Tuning a nanobody against a tRNA hydroxylase domain protein

The target is a tRNA uridine(34) hydroxylase N-terminal domain-containing protein from Gammaproteobacteria.

Target sequence: MTTTLQTPPIVVAALYKFVTLSDFEALREPLRQTMLDNDVKGTLLLAKEGINGTVAGSREGIDGLLAWLTADPRLADIDHKESYCDETPFYRTKVKLKRDRHVRRARYRSQRHCRYLC

Starting nanobody, numbered sequentially along the chain: DVQLVESGGGLVHPGGSLRLSCAASGRTFNIGPMGWFRQAPGKDREFVAAIYWDSGKTYYADSVQGRFTISRDNDKNSVYLQMNSLKPEDTAVYYCAAMSGDGGDPGFEFDFYWGRGTQVTVSS

Structure prediction before any mutation:
Amino acid sequence: MTTTLQTPPIVVAALYKFVTLSDFEALREPLRQTMLDNDVKGTLLLAKEGINGTVAGSREGIDGLLAWLTADPRLADIDHKESYCDETPFYRTKVKLKRDRHVRRARYRSQRHCRYLC
Amino acid sequence: DVQLVESGGGLVHPGGSLRLSCAASGRTFNIGPMGWFRQAPGKDREFVAAIYWDSGKTYYADSVQGRFTISRDNDKNSVYLQMNSLKPEDTAVYYCAAMSGDGGDPGFEFDFYWGRGTQVTVSS
């Protein structure tokens, strides 16, 4: 927890854990709803082999998301990195599924259009 | 993108040792965790070990704890898996894996990257 002076900053959390999630498809909607309930925006990628992504929200929102995630014993030790912004860098909440290590989104092959920076 | 190339697999007797290597190339400046999964014939791919670049923390599956050691070489963008006291149940194709740590825009750079795999066979 950081000491703030005036207004609480937006917390940006990069989440990641390699872990077998045999039920990863069933986790998508509950995870998405939890993010919405906590006003957490950004993208989390779920696969049979783990979870990865970057999200943003209030301190309380990120803590709520982390509490939900860590209630699952497979994710109890999920690691994350935090940084802080004056305004959220993300405007949508997404949970994506990755079913195959070779699935690529062809529309993103060229890395020329990254516009959302903190 | 990131490309991962495994090496070091082979045939070994029970109780023996092997050292697997995985070299990352391409857009490696923001790789987060790297690790190893394995898949035995007729079974699902399972987690083996991971090491996180930022913290250096390591994680192991219960089945390999105390026998396998994951390590990294930051200069070479490489991770290694030292496998000791090998058992027949360790026979599998071993896959190197990486997650991007890029905090960028939706959908790109948030991916799991995989190598082609290297065969490890433990046979008496």

Every structure and effect here comes from comparing computer predictions, and none is measured.

The first mutant is F108M+D111S, both in the binder's CDR3. Phe108 rests against the target's Tyr108, and Asp111 forms a salt bridge with the target's Lys98. The predicted verdict is neutral, so the starting design remains the current lead. Met108 only grazes the target's Arg109, while Ser111 brushes its Leu45, Asn52, Lys98 and Arg105. Neither original contact seems essential.

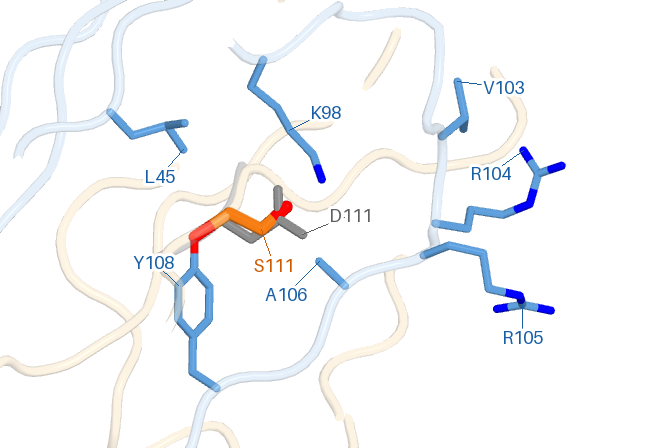
D111S near the target's Leu45, Lys98 and Arg105, with the old side chain in gray, the new one in orange and target residues in blue. Here and below, any dashes link polar atoms that lie close in one sampled model; the description keeps to bonds found in a majority of the models.

D111E+F112N lengthens the acid that pairs with Lys98 and replaces Phe112, whose ring lies among the target's Phe18, Leu45, Ala47 and Glu49 through Asn52. Against the current lead, it ranks lower for predicted binding. The mutant cannot be placed reliably on the target. A small polar amide is probably a poor substitute for that ring, though Glu111 may share the blame.

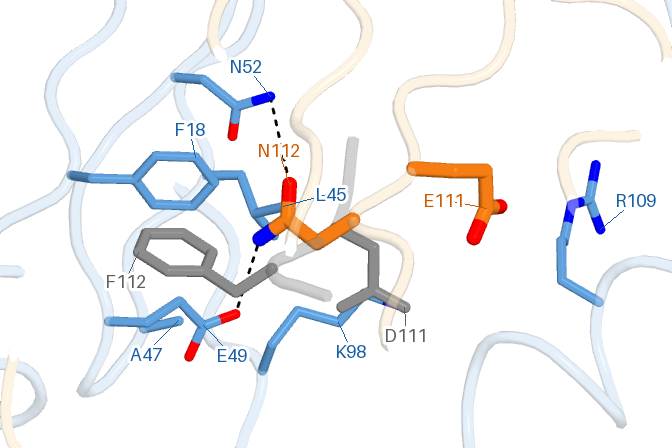
F112N and D111E with the target's Phe18, Leu45, Ala47, Glu49, Asn52 and Lys98.

Next comes G35F+Y59H. Gly35 in CDR1 lightly touches the target's Phe18, and Tyr59 in CDR2 leans on its Asp77. The modelled hold is far looser, and no dependable binding position emerges. A phenyl ring where there was only a hydrogen could crowd Phe18, but the histidine's part cannot be separated out.

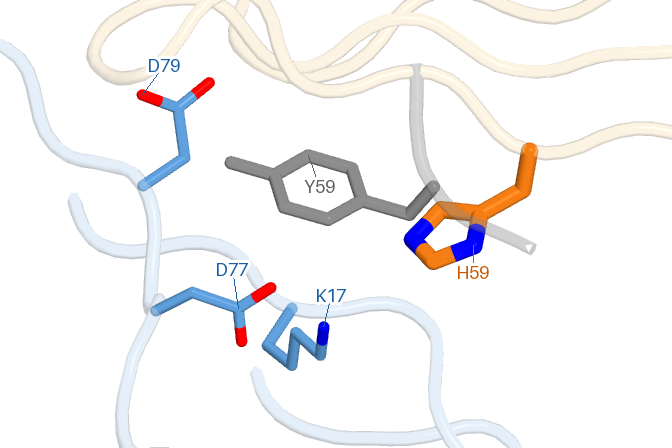
Y59H with the target's Lys17, Asp77 and Asp79.

G35F+F110L combines the same glycine change with one at CDR3's Phe110, which lies over the target's Gly53 and Thr54. It makes predicted binding much weaker, again with no trustworthy placement. Two large losses now share Phe35, which strengthens the suspicion of crowding, although it is never tested alone.

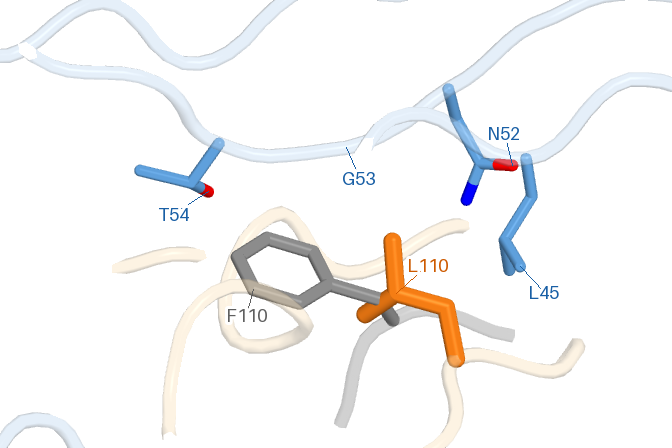
F110L with the target's Leu45, Asn52, Gly53 and Thr54.

A97R+F108A alters Ala97, a CDR3 residue touching the target's Phe18, and Phe108, the partner of the target's Tyr108. The computed result is a large loss, with the complex left uncertain. Since position 108 has already accepted methionine, arginine is the likelier cause: it brings a long, charged chain to a spot where a methyl group meets an aromatic ring.

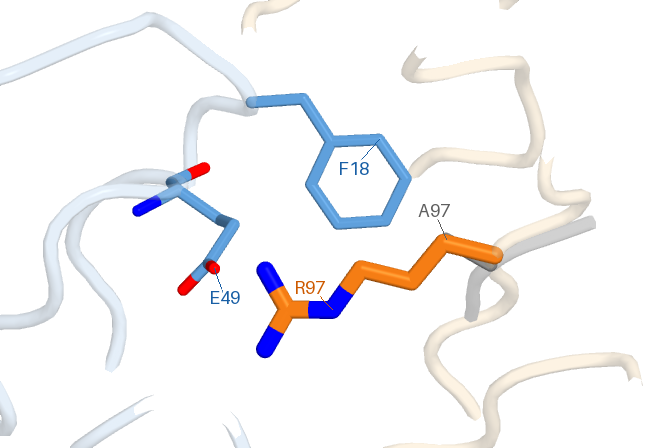
A97R with the target's Phe18 and Glu49.

In P33M+A50Y, the binder gives up CDR1's Pro33, which meets the target's Tyr16 and Phe18, and CDR2's Ala50, which also meets Phe18. This mutant ranks below the current lead for predicted binding and has no convincing docked arrangement. Both replacements are larger, so either may overfill the space around Phe18.

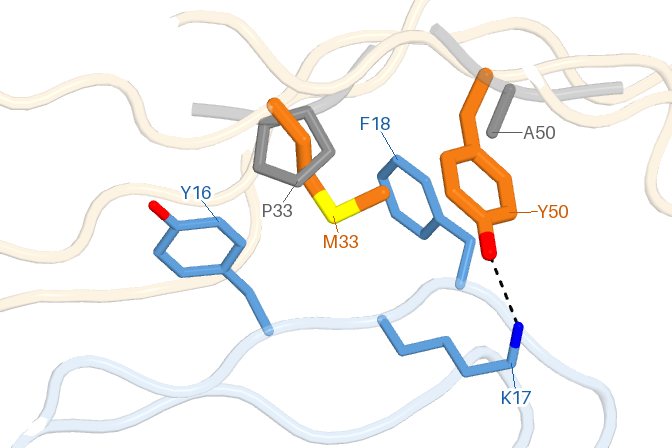
P33M and A50Y with the target's Tyr16, Lys17 and Phe18.

M99I+G107K changes two CDR3 residues. Met99 reaches the target's Tyr16, Lys17, Phe18, Gly50 and Asn52, while Gly107 has no lasting contact. The expected grip is looser, and the model cannot settle on a placement. Branched isoleucine may lack methionine's flexible reach, or losing the glycine may disturb the loop.

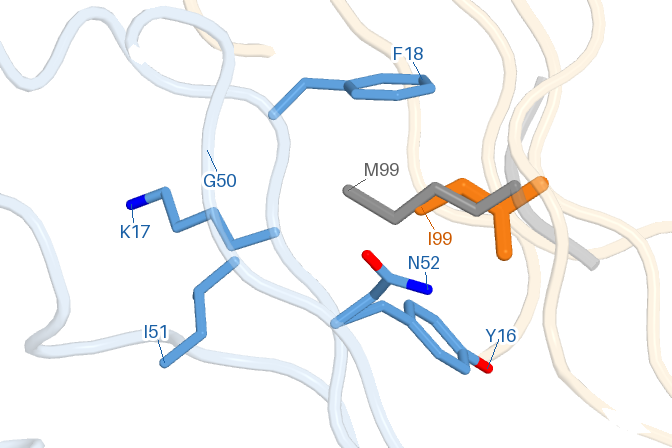
M99I with the target's Tyr16 through Phe18 and Gly50 through Asn52.

S55L+M99R replaces that same methionine along with CDR2's Ser55, which skims the target's Asp79. Predicted binding becomes much weaker, and the complex is again unresolved. Arginine has the length, but its charge probably sits badly against the target's aromatic rings. The leucine's contribution is not isolated here.

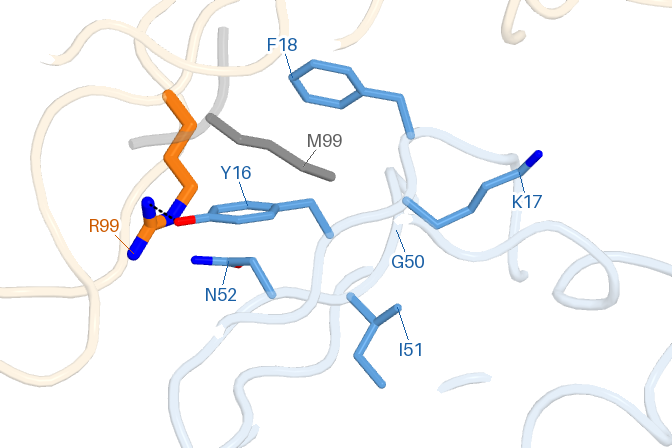
M99R with the target's Tyr16 through Phe18 and Gly50 through Asn52.

D111S on its own removes the binder's salt bridge to the target's Lys98. The computed verdict is neutral. The binder shifts, and Ser111 makes glancing contact with the target's Leu45, Asn52, His102 and Val103. The bridge appears dispensable, perhaps because water competes well for such charged partners.

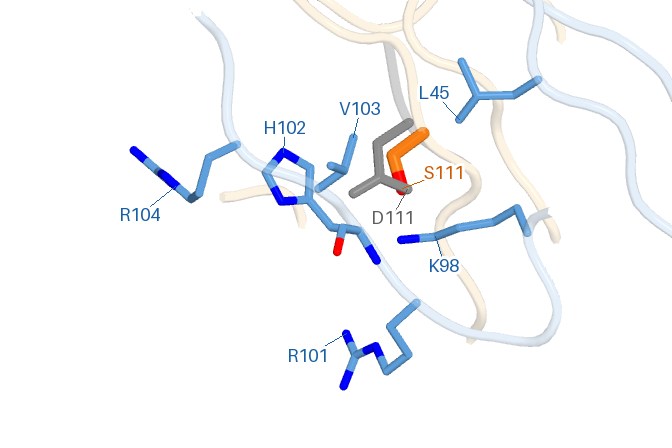
D111S with the target's Leu45, Lys98, His102 and Val103.

S55L+Y113W enlarges two binder residues with only faint contacts, Ser55 to the target's Asp79 and CDR3's Tyr113 to its Arg104. The mutant ranks about level with the current lead for predicted binding. Neither new side chain keeps a contact. As the binder moves, its Phe47 gains a backbone hydrogen bond to the target's Thr20, while Asp54 loses its packing against the target's Lys81 and Met99 against Tyr16. Leu55 is tolerated here, which points to Arg99 as the trouble in S55L+M99R.

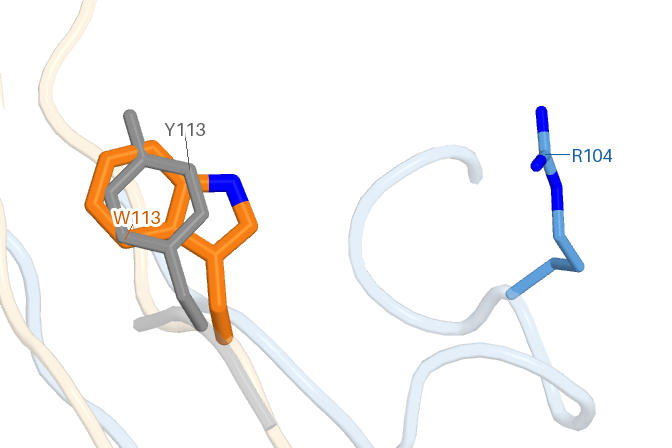
Y113W with the target's Arg104.

M99N is a single change to the binder residue spanning the target's Tyr16 to Phe18, Gly50 and Asn52. The modelled hold loosens, and no reliable complex is found. This time the loss belongs to position 99 alone. Taken with the isoleucine and arginine mutants, it suggests that the site favors a long, unbranched, nonpolar chain.

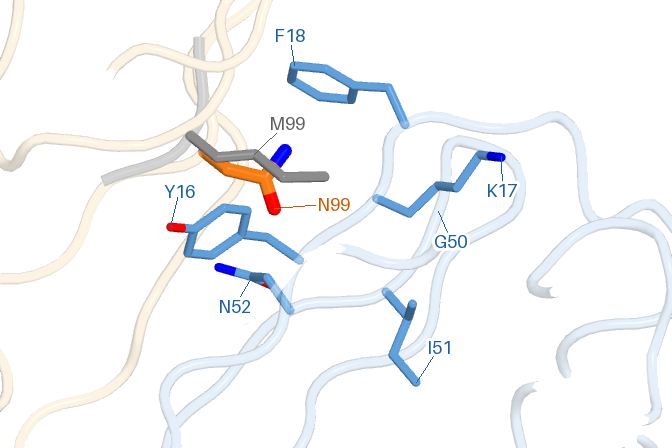
M99N with the target's Tyr16 through Phe18 and Gly50 through Asn52.

P33V+E109D swaps the binder's proline beside the target's Tyr16 and Phe18 and shortens CDR3's Glu109, which has no regular partner. It makes predicted binding much stronger and becomes the current lead. Val33 touches the same two rings, and Asp109 still stays off the target. The binder repositions, however, so that its Tyr59 lies against the target's Lys17 and hydrogen bonds to the backbone of Phe18. Valine may allow a better seating while staying compact, but either change could be responsible.

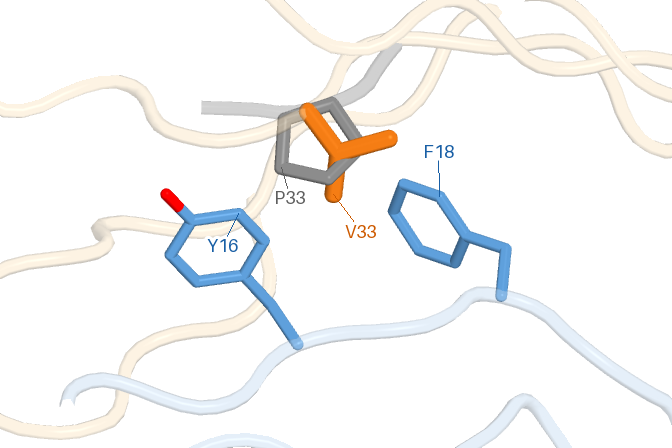
P33V with the target's Tyr16 and Phe18.

G35A+G101A adds a methyl group to two binder glycines: Gly35, just touching the target's Phe18, and CDR3's Gly101, just touching its Tyr16. The prediction is a gain, and this mutant takes over as the current lead. Ala35 now sits firmly against Phe18, and Ala101 against the target's Tyr16 and Lys81. With a shift in position, the binder's Gly103 also gains a backbone hydrogen bond to the target's Thr54. The methyls plausibly fill small gaps, though their shares are unknown. Position 35 seems to have room for a methyl but not a ring.

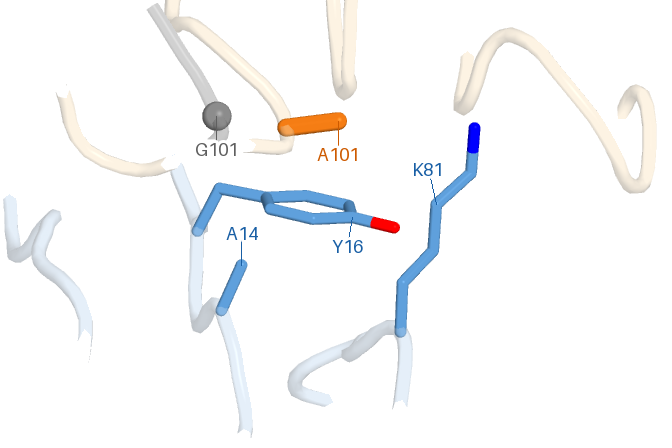
G101A with the target's Ala14, Tyr16 and Lys81.

G104I+D105Y works on the middle of CDR3, where Gly104 grazes the target's Thr54 and Asp105 rests on its Cys114. Compared with the current lead, it ranks far lower for predicted binding. Ile104 brushes the target's Thr54 and Phe90, and Tyr105 spreads over its Pro89, Cys114, Arg115 and Tyr116, hydrogen bonding to the Tyr116 backbone. But the binder moves and loses hydrogen bonds from Tyr52 to the target's Asp77, Tyr59 to Phe18 and Gly103 to Thr54. The new peripheral contacts seem to come at the expense of the central fit.

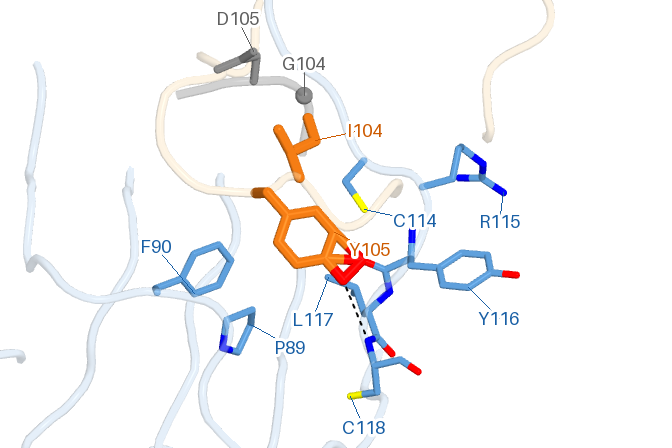
D105Y and G104I with the target's Pro89, Phe90 and Cys114 through Tyr116, the old binder laid onto the new pose.

V33T replaces one methyl with a hydroxyl on the binder residue facing the target's Tyr16 and Phe18. The predicted hold is tighter, making this the current lead. Thr33 meets the same rings as valine, so the contacts do not explain the gain. The two share a compact, branched shape, which may suit the spot better than proline or the longer methionine.

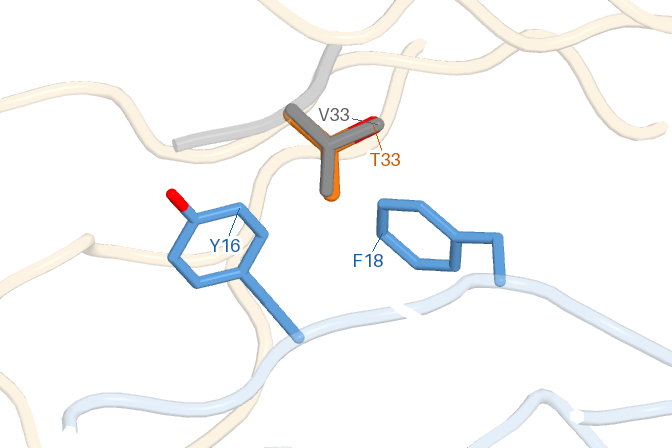
V33T with the target's Tyr16 and Phe18.

F108Y adds a hydroxyl to the binder's Phe108, which in the current lead no longer keeps a contact with the target. It makes predicted binding about the same and is not carried forward. The binder shifts, but the tyrosine finds no partner either, consistent with a position outside the working interface.

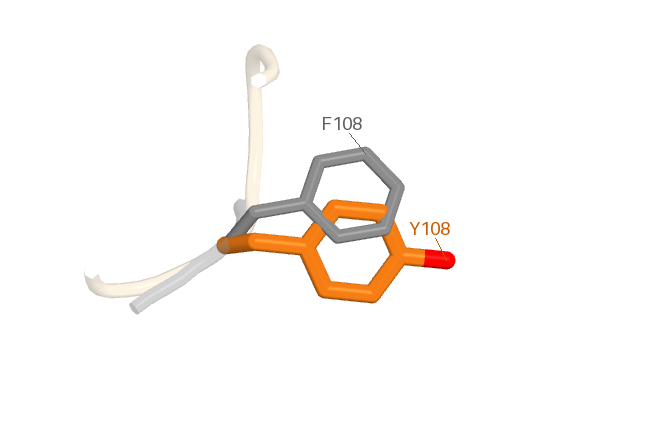
F108Y, with the old binder laid onto the new pose and no target residue close enough to draw.

R27P changes a CDR1 arginine that has no persistent contact with the target. The computed verdict is neutral, and the current lead stands. Pro27 also stays clear. Elsewhere, the binder's Asn30 gains a hydrogen bond to the target's Lys81 and Phe110 meets its Asn52, without a clear predicted benefit.

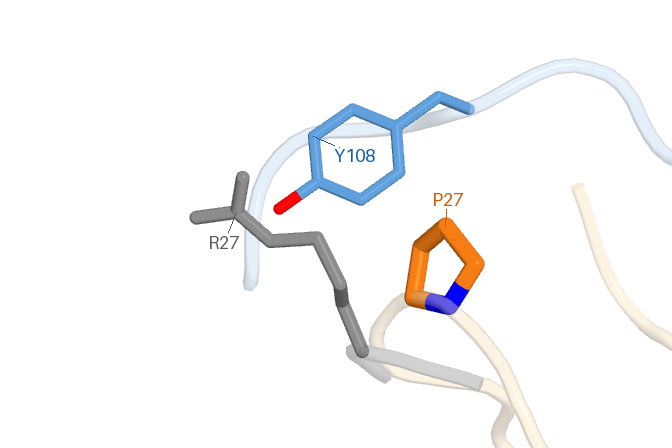
R27P with the target's Tyr108.

The best design overall is the V33T mutant, which differs from the start by P33T+G35A+G101A+E109D. Its predicted binding is far stronger than the starting design's, and its interface is modelled with confidence.

Final sequence: DVQLVESGGGLVHPGGSLRLSCAASGRTFNIGTMAWFRQAPGKDREFVAAIYWDSGKTYYADSVQGRFTISRDNDKNSVYLQMNSLKPEDTAVYYCAAMSADGGDPGFDFDFYWGRGTQVTVSS

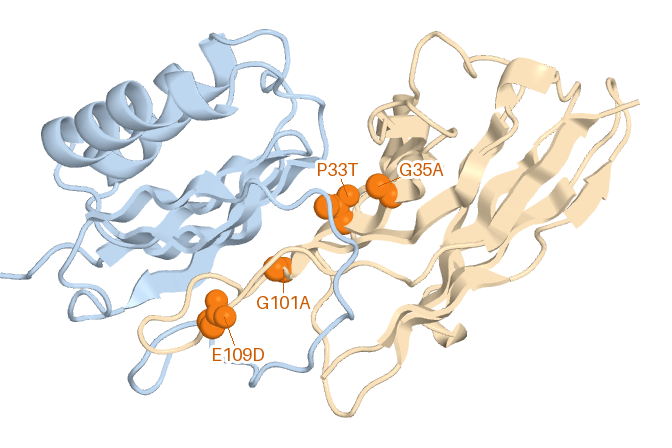
The whole final complex, with the target in pale blue, the binder in pale orange and side chains that differ from the start as orange spheres.

The predictions favor a close fit around the target's Tyr16 and Phe18. The binder surrounds Phe18 with small side chains at Thr33, Ala35 and Ala97 and aromatic ones at Phe37, Phe47 and Tyr59, while Ala101 meets Tyr16. Long, flexible, nonpolar Met99 links both rings to the target's Gly50 through Asn52. The aromatic Phe110 and Phe112 cover the neighboring surface around the target's Leu45, though neither is changed alone.

Polar contacts frame this center. The binder's Tyr52 and Tyr59 hydrogen bond to the target backbone at Asp77 and Phe18, and the backbones of Ser100 and Gly103 bond to the target's Asn52 and Thr54. The binder's Asp44, Arg45, Asp54 and Lys57 form salt bridges with the target's Lys48, Glu49, Lys81 and Asp77, respectively, although their individual value is untested.

The predictions disfavor bulky or charged additions beside the target's Phe18, polar replacements for the binder's Met99 or Phe112, and large side chains at 104 and 105 that gain outlying contacts while central hydrogen bonds are lost. The substitutions that prove neutral at binder positions 27, 55, 108, 111 and 113 suggest some freedom there. Modelled binding improves with small adjustments, most of them next to the target's Tyr16 and Phe18.